# Editing a minibinder against an inner-membrane translocator

Target, a Burkholderiaceae inner-membrane translocator (possibly one domain of it): MGLSRSQSENRDLLYYERFLANQRERARGLISEELIEEHRRQPLGKQSDALARLAFILSNGPHAGKYAIRVIEPFKAYQIITLSGQRGVAPKTVDQKIYASPDEAYHATFLRRIVDLKL

Starting minibinder, 66 residues: GIHVKNEYTTAVIDIEVLPEKDGRVTAIIYVKFSSDPRYPQEKIFFHEGPIKEFEEAIEEIKSLFQ

Predicted starting complex, target first:
């Protein structure tokens, strides 16, 4: 006997939630001061396998609420935002910090993703 | 998309543009990489303002991944 449409949708959501919880647990086990320092030194460059694996898991998720970098003034000023996930809907600023470089902004984004993971 | 190559990978820049009045644009700029897992995952930039500043932002982003 197969599941009803409503029951099948609930099962799919439960599997997805379990998958995400497993990914979050794996990412928590990967975090270390060494990887954070590696990211700080070169946020936009080639990464070790360990850092790349952590960064990949941290970046997963829906487009709504995804971190991005607003280029306020090219070469000079950057800001962390979250995307709405809807075309034509303005993004939201996460705080009032202005970064002098994209490297600094992306490292701060990485740290935010780590904090979000622990919540 | 715009292809920017370096010694190890190719970055592909894809841009979603919504032109606005008076020489302004709103753009979401996606930077995607080859399948090499040691490169940073997709980077997303956002620009809202004059077209000249948008063009400068694109040139900067290209330079970050050469």
């Amino acid at each position: 006997m197969g599941l009803s449409r409503s029951q099948s949708e609930n099962r799919d959501l439960l599997y997805y939630e379990r998958f995400l919880a497993n990914q979050r647990e794996r990412a928590r086990g990967l975090i270390s001061e060494e990887l954070i320092e590696e990211h700080r030194r070169q946020p936009l460059g080639k990464q070790s396998d360990a850092l790349a694996r952590l960064a990949f898991i941290l970046s997963n998720g829906p487009h709504a609420g995804k971190y991005a970098i607003r280029v306020i003034e090219p070469f000079k000023a950057y800001q962390i935002i979250t995307l709405s996930g809807q075309r034509g809907v303005a993004p939201k600023t996460v705080d009032q910090k202005i970064y002098a470089s994209p490297d600094e902004a992306y490292h701060a984004t990485f740290l935010r993703r780590i904090v979000d993971l622990k919540l | 998309g715009i292809h920017v190559k370096n010694e190890y990978t190719t970055a592909v820049i894809d841009i979603e543009v919504l032109p606005e009045k008076d020489g302004r644009v709103t753009a979401i700029i996606y930077v995607k990489f080859s399948s090499d897992p040691r490169y940073p995952q997709e980077k997303i930039f956002f620009h809202e303002g004059p077209i000249k500043e948008f063009e400068e932002a694109i040139e900067e982003i290209k330079s970050l991944f050469q």

The site combined a target strand (Tyr67 to Ile72), loops around Leu44 and Pro74, and helices bearing Phe56 and Tyr106. The binder's fourth strand paired with that target strand, while its helix reached both loops. All structures and outcomes here were computed, and none was tested experimentally.

## Mutant 1: F45Y, E48F, L64A

On the binder's fourth strand, Phe45 touched target Ile69, Val71 and Tyr106, and Glu48 formed a salt bridge with target Arg70. Helix residue Leu64 met target Leu44 and Pro102.

The mutant came out far behind the start, with no reliable predicted placement. Burying a hydroxyl, losing the salt bridge or shortening the leucine could each have contributed.

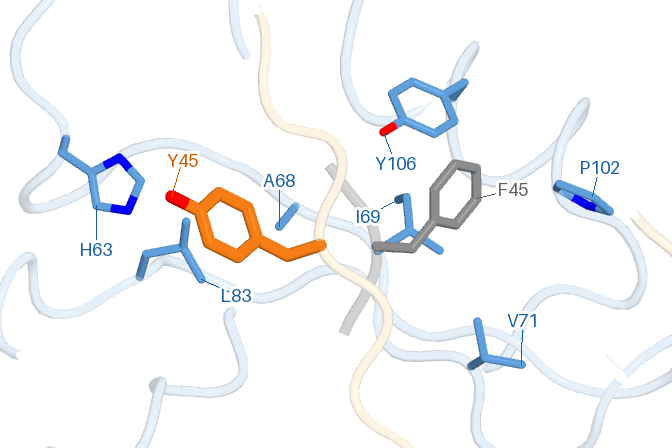
F45Y overlaid on the earlier pose near target Ile69, Val71 and Tyr106, with the old side chain gray, the new orange and target residues blue. Each close-up shows one of several predicted models, with close polar atoms joined by dashes; only those that persist from model to model count as bonds in the text.

## Mutant 2: T9L

Thr9, on the binder's second strand, had no lasting target contact. Leucine was predicted to weaken binding. It made no lasting contact either, but losing threonine's strand-favoring β-branch may have mattered.

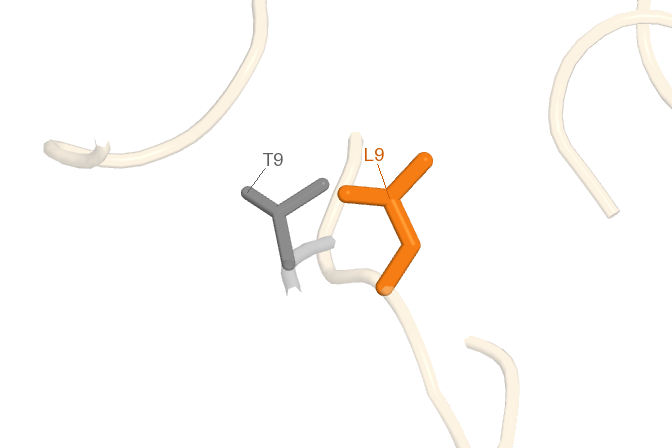
T9L, with no target residue close enough to draw.

## Mutant 3: F45K

This edit changed only Phe45, the ring against target Ile69, Val71 and Tyr106. Predicted binding weakened sharply, leaving no trustworthy pose. A charged amine probably suited this hydrophobic patch poorly.

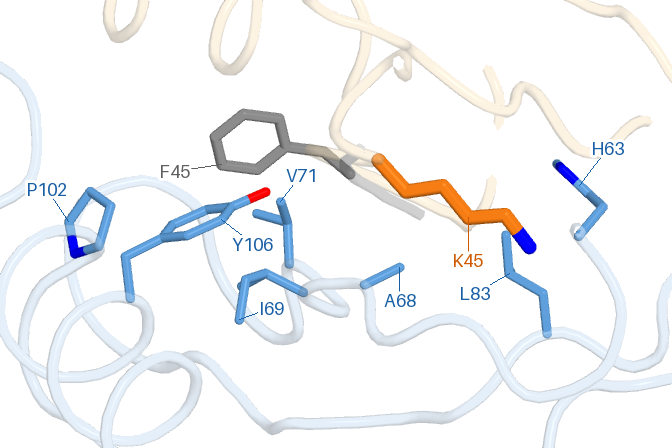
F45K overlaid on the earlier pose near target Ile69, Val71 and Tyr106.

## Mutant 4: F46K

Binder Phe46 made backbone hydrogen bonds with target Ile69 and Val71, and its ring rested on target Arg70, Ile81 and Pro91.

Lysine fell far behind in the prediction and could not be placed reliably. It could offer the same backbone bonds, so lost ring packing or repulsion from Arg70 was the likelier cause.

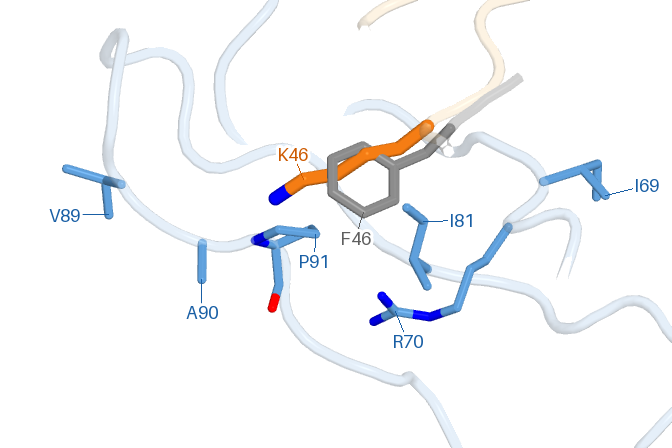
F46K overlaid on the earlier pose near target Arg70, Ile81 and Pro91.

## Mutant 5: R38I

Binder loop residue Arg38 lay against the similarly charged target Lys46 and made a backbone hydrogen bond with target Gln47.

The prediction hardly moved, so the starting sequence remained the working design. Isoleucine lost those contacts, perhaps offset by binder Tyr39 and Pro40 settling onto target Phe56.

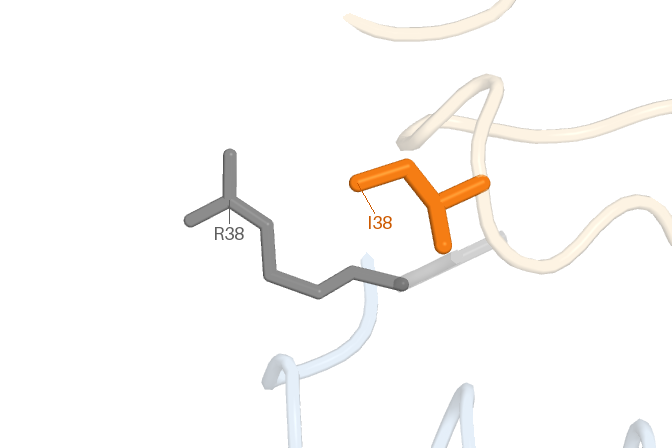
R38I, with the old binder overlaid on the new pose and no target residue close enough to draw.

## Mutant 6: T9V

The second strand's Thr9, with no lasting target contact, became valine. This came out ahead in the prediction and became the working design.

Val9 touched target Gly45 and binder Phe33 reached target Leu44, although Glu48 lost its salt bridge to target Arg70. Valine, unlike leucine, kept the β-branch, and replacing the hydroxyl with a methyl probably helped it pack.

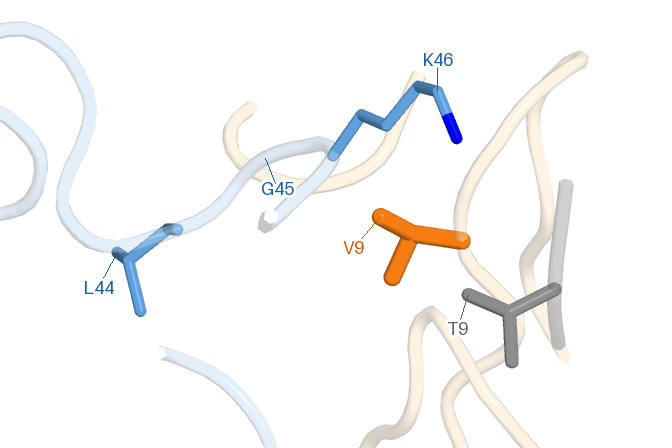
T9V near target Leu44, Gly45 and Lys46, with the old binder overlaid on the new pose.

## Mutant 7: Y8D, P40V, K52E

In the binder's loops, Tyr8 touched target Lys46 and Pro40 touched target Phe56. Helix residue Lys52 had no regular target contact.

Together the edits were predicted to strengthen binding, and all joined the working design. Asp8 stayed against Lys46, Val40 only grazed the target, Glu52 made no lasting contact, and binder Arg38 gained a salt bridge to target Asp49. An acid beside Lys46 was plausibly helpful, but no edit could be credited alone.

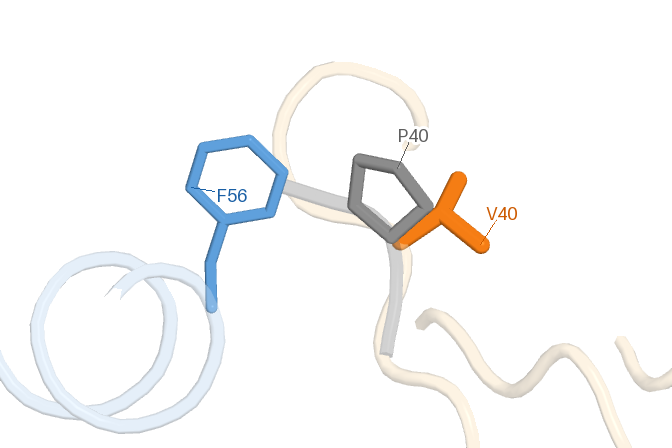
P40V beside target Phe56.

## Mutant 8: L18E

Leu18, on the binder's second strand, lay outside the interface. Glutamate left predicted binding about the same and was not kept. It also made no lasting target contact.

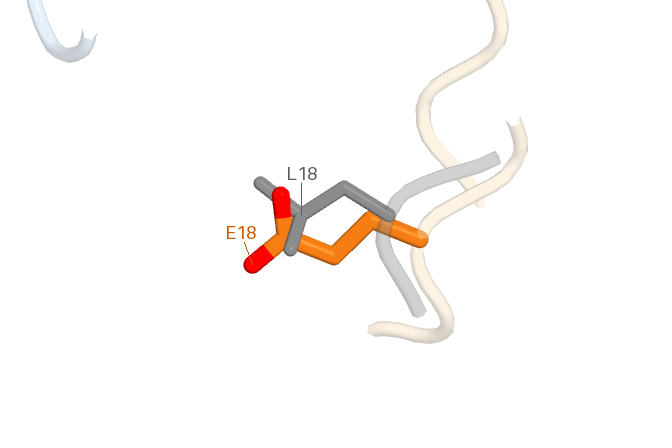
L18E, with no target residue close enough to draw.

## Mutant 9: E56L

Glu56, in the binder's helix, leaned on target Pro74. Leucine finished level in the prediction and was set aside. It kept that contact and binder Ala57 joined in, suggesting that the charge was unnecessary there.

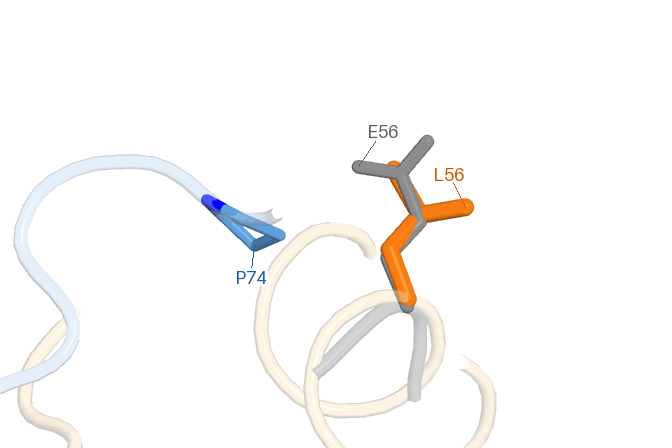
E56L beside target Pro74.

## Mutant 10: Q41L, F46L, E60V

Binder strand residue Gln41 hydrogen-bonded to target Gln47 and touched Ala55, while Phe46 covered target Arg70, Ile81 and Pro91. Helix residue Glu60 hydrogen-bonded to target Tyr78 and the backbone of Phe75.

The combination was predicted to weaken binding greatly, and gave no dependable pose. It removed an aromatic ring and two hydrogen-bonding side chains, whose separate costs were unknown.

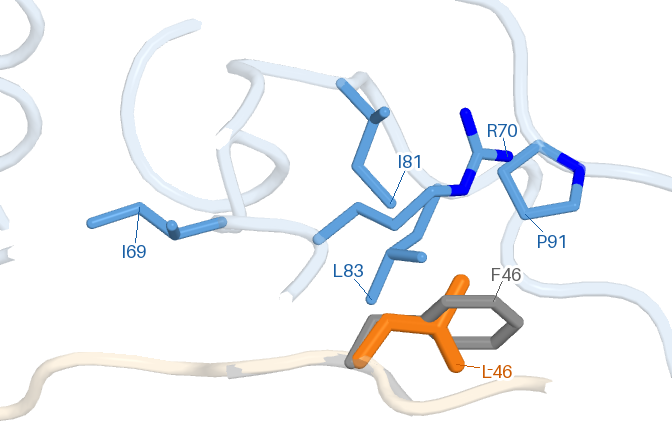
F46L near target Arg70, Ile81 and Pro91.

## Mutant 11: S35K

Binder loop residue Ser35 touched target Lys46 and hydrogen-bonded to the backbone of target Gln47. Lysine came out far behind in the prediction.

It lost that bond and only brushed Lys46, while binder Phe33 and Phe45 lost contact with target Leu44 and Pro102, respectively. The missing bond and an added positive charge near Lys46 may have unsettled the fit.

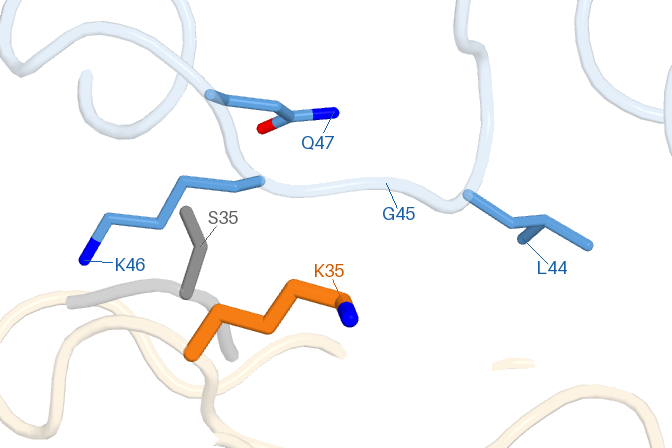
S35K beside target Lys46 and Gln47.

## Mutant 12: V9W, F33Y, D36A

Binder strand residues Val9 and Phe33 touched target Gly45 and Leu44, respectively, and loop residue Asp36 sat near the similarly charged target Asp49.

Predicted binding weakened. Trp9 and Tyr33 both lay on Gly45, Ala36 made no lasting contact, and binder Phe45 lost target Pro102. Crowding may have outweighed any relief from repulsion, though the edits were not separated.

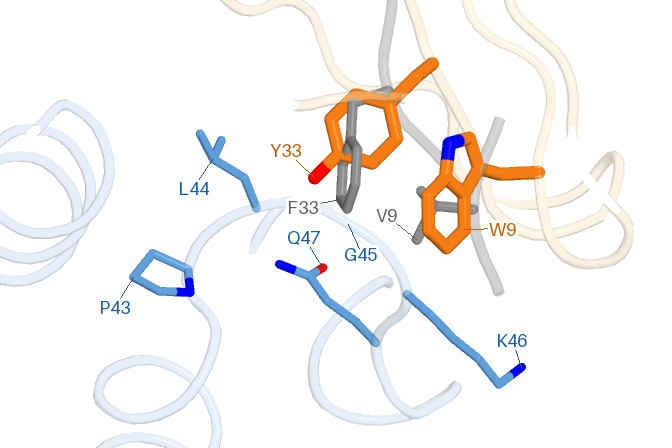
F33Y and V9W beside target Leu44, Gly45 and Lys46.

## Mutant 13: D8E, F33Q, S35Q

Binder Asp8 and Ser35 touched target Lys46, Ser35 also bonded to the target Gln47 backbone, and Phe33 rested on target Leu44.

The prediction was essentially unchanged, and the working design stood. Glu8 lost its contact, but Gln33 hydrogen-bonded to the Leu44 backbone and Gln35 preserved the Gln47 bond. Neutral polar groups apparently suited this loop's exposed backbone well enough.

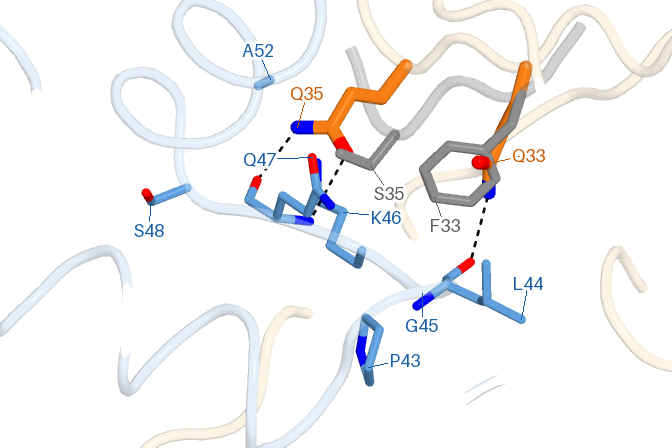
S35Q and F33Q beside target Leu44, Lys46 and Gln47.

## Mutant 14: K43L

Lys43, on the binder's fourth strand, lay against target Leu44 and Tyr106. Leucine came out ahead in the prediction and entered the working design.

It packed on target Ile69 and Tyr106. Binder Phe33 and Gln41 gained contacts with Tyr106 as Ile44 and Phe45 lost theirs, and Glu42 gained a backbone hydrogen bond to target Ser59. An uncharged side chain probably fitted this hydrophobic patch better.

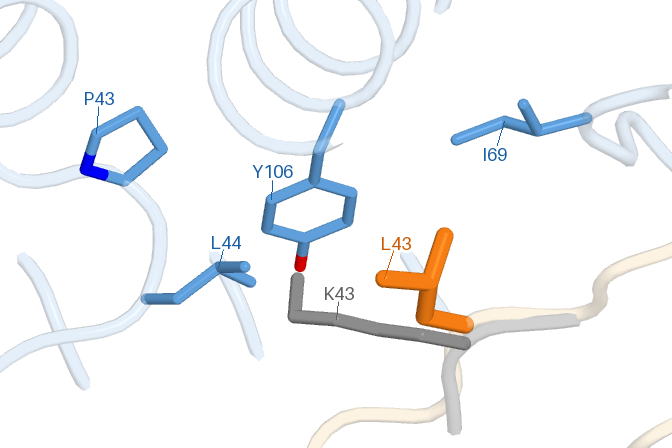
K43L near target Leu44, Ile69 and Tyr106.

## Mutant 15: L64S

Leu64, near the end of the binder's helix, touched target Leu44 and Pro102. Serine made little predicted difference and was not adopted. It only skimmed those residues, so this packing seemed dispensable.

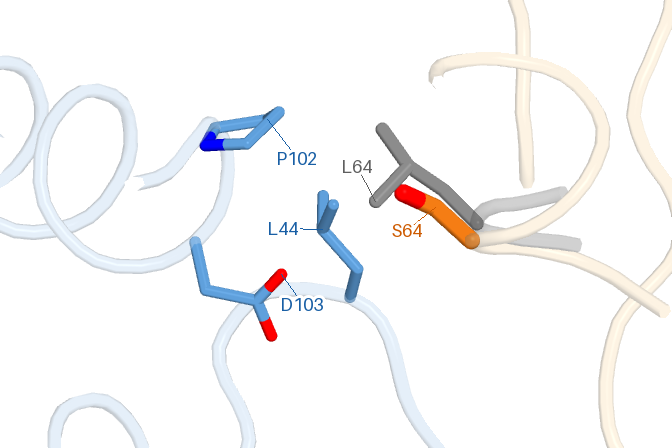
L64S near target Leu44, Pro102 and Asp103.

## Mutant 16: R38E

Binder Arg38 now formed a salt bridge with target Asp49. Reversing its charge produced a predicted tie, and arginine stayed. Glu38 lost the bridge and merely grazed target Phe56, suggesting that the ion pair contributed little.

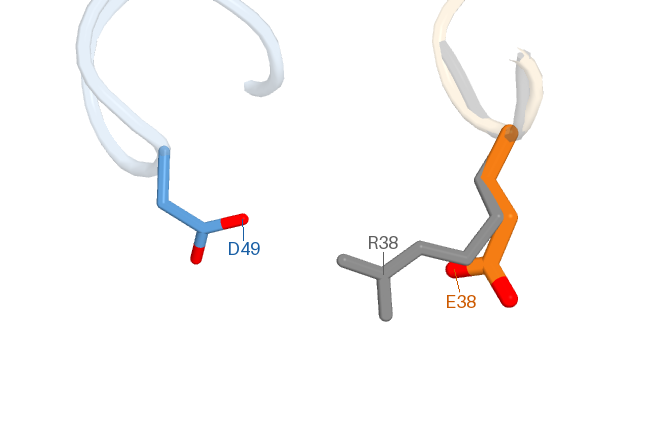
R38E near target Asp49.

## Mutant 17: Q41S

Binder Gln41 hydrogen-bonded to target Gln47 and Tyr106 and touched Ala55. With serine, predicted binding held steady, and the working design was unchanged. Both bonds disappeared, perhaps offset by binder Ile44 touching target Leu83.

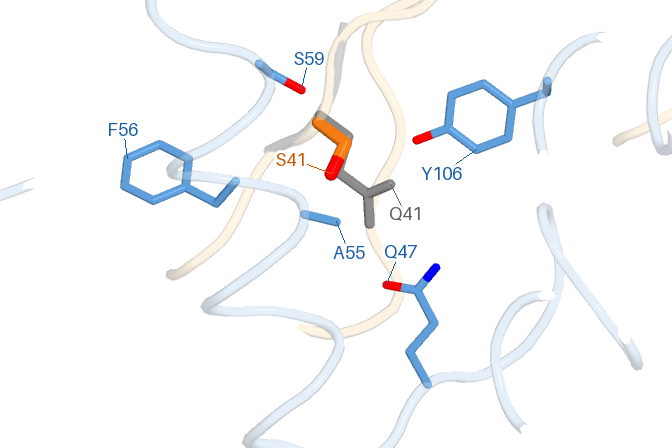
Q41S near target Gln47, Ala55 and Tyr106.

## The final design and what the target wants

The best design was mutant 14, carrying Y8D, T9V, P40V, K43L and K52E. It came out far ahead of the start in the prediction, with a confidently modelled interface.

Final sequence: GIHVKNEDVTAVIDIEVLPEKDGRVTAIIYVKFSSDPRYVQELIFFHEGPIEEFEEAIEEIKSLFQ

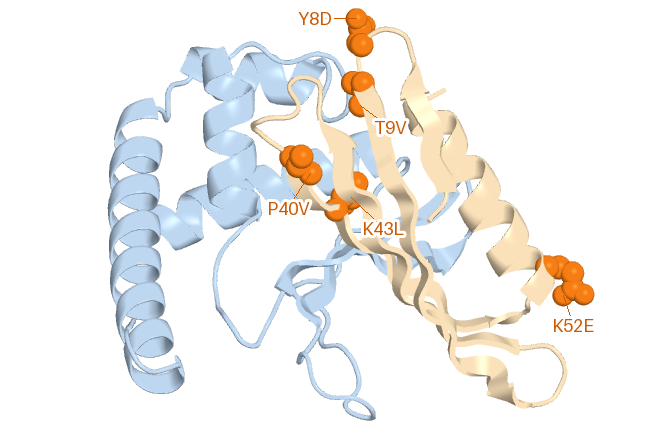
The whole final complex, with the target pale blue, the binder pale orange and side chains that differ from the start as orange spheres.

The predictions favored a binder strand paired with target Ile69 and Val71 and lined with hydrophobic side chains. Leu43 suited target Ile69 and Tyr106, Phe45 covered target Ile69, Val71 and Pro102, and Phe46 covered target Arg70, Ile81 and Pro91.

Beside the target's Leu44 to Gln47 loop, they favored a small, β-branched hydrophobic residue at binder position 9 and a neutral hydrogen-bonding one at 35. Asp8 and Glu60 made plausible polar contacts, but neither was tested alone. Binder positions 18, 38, 41, 56 and 64 tolerated the substitutions tried.

The main things to avoid, on these predictions, were leucine at binder position 9 and lysine at 43 or, above all, at 35, 45 or 46.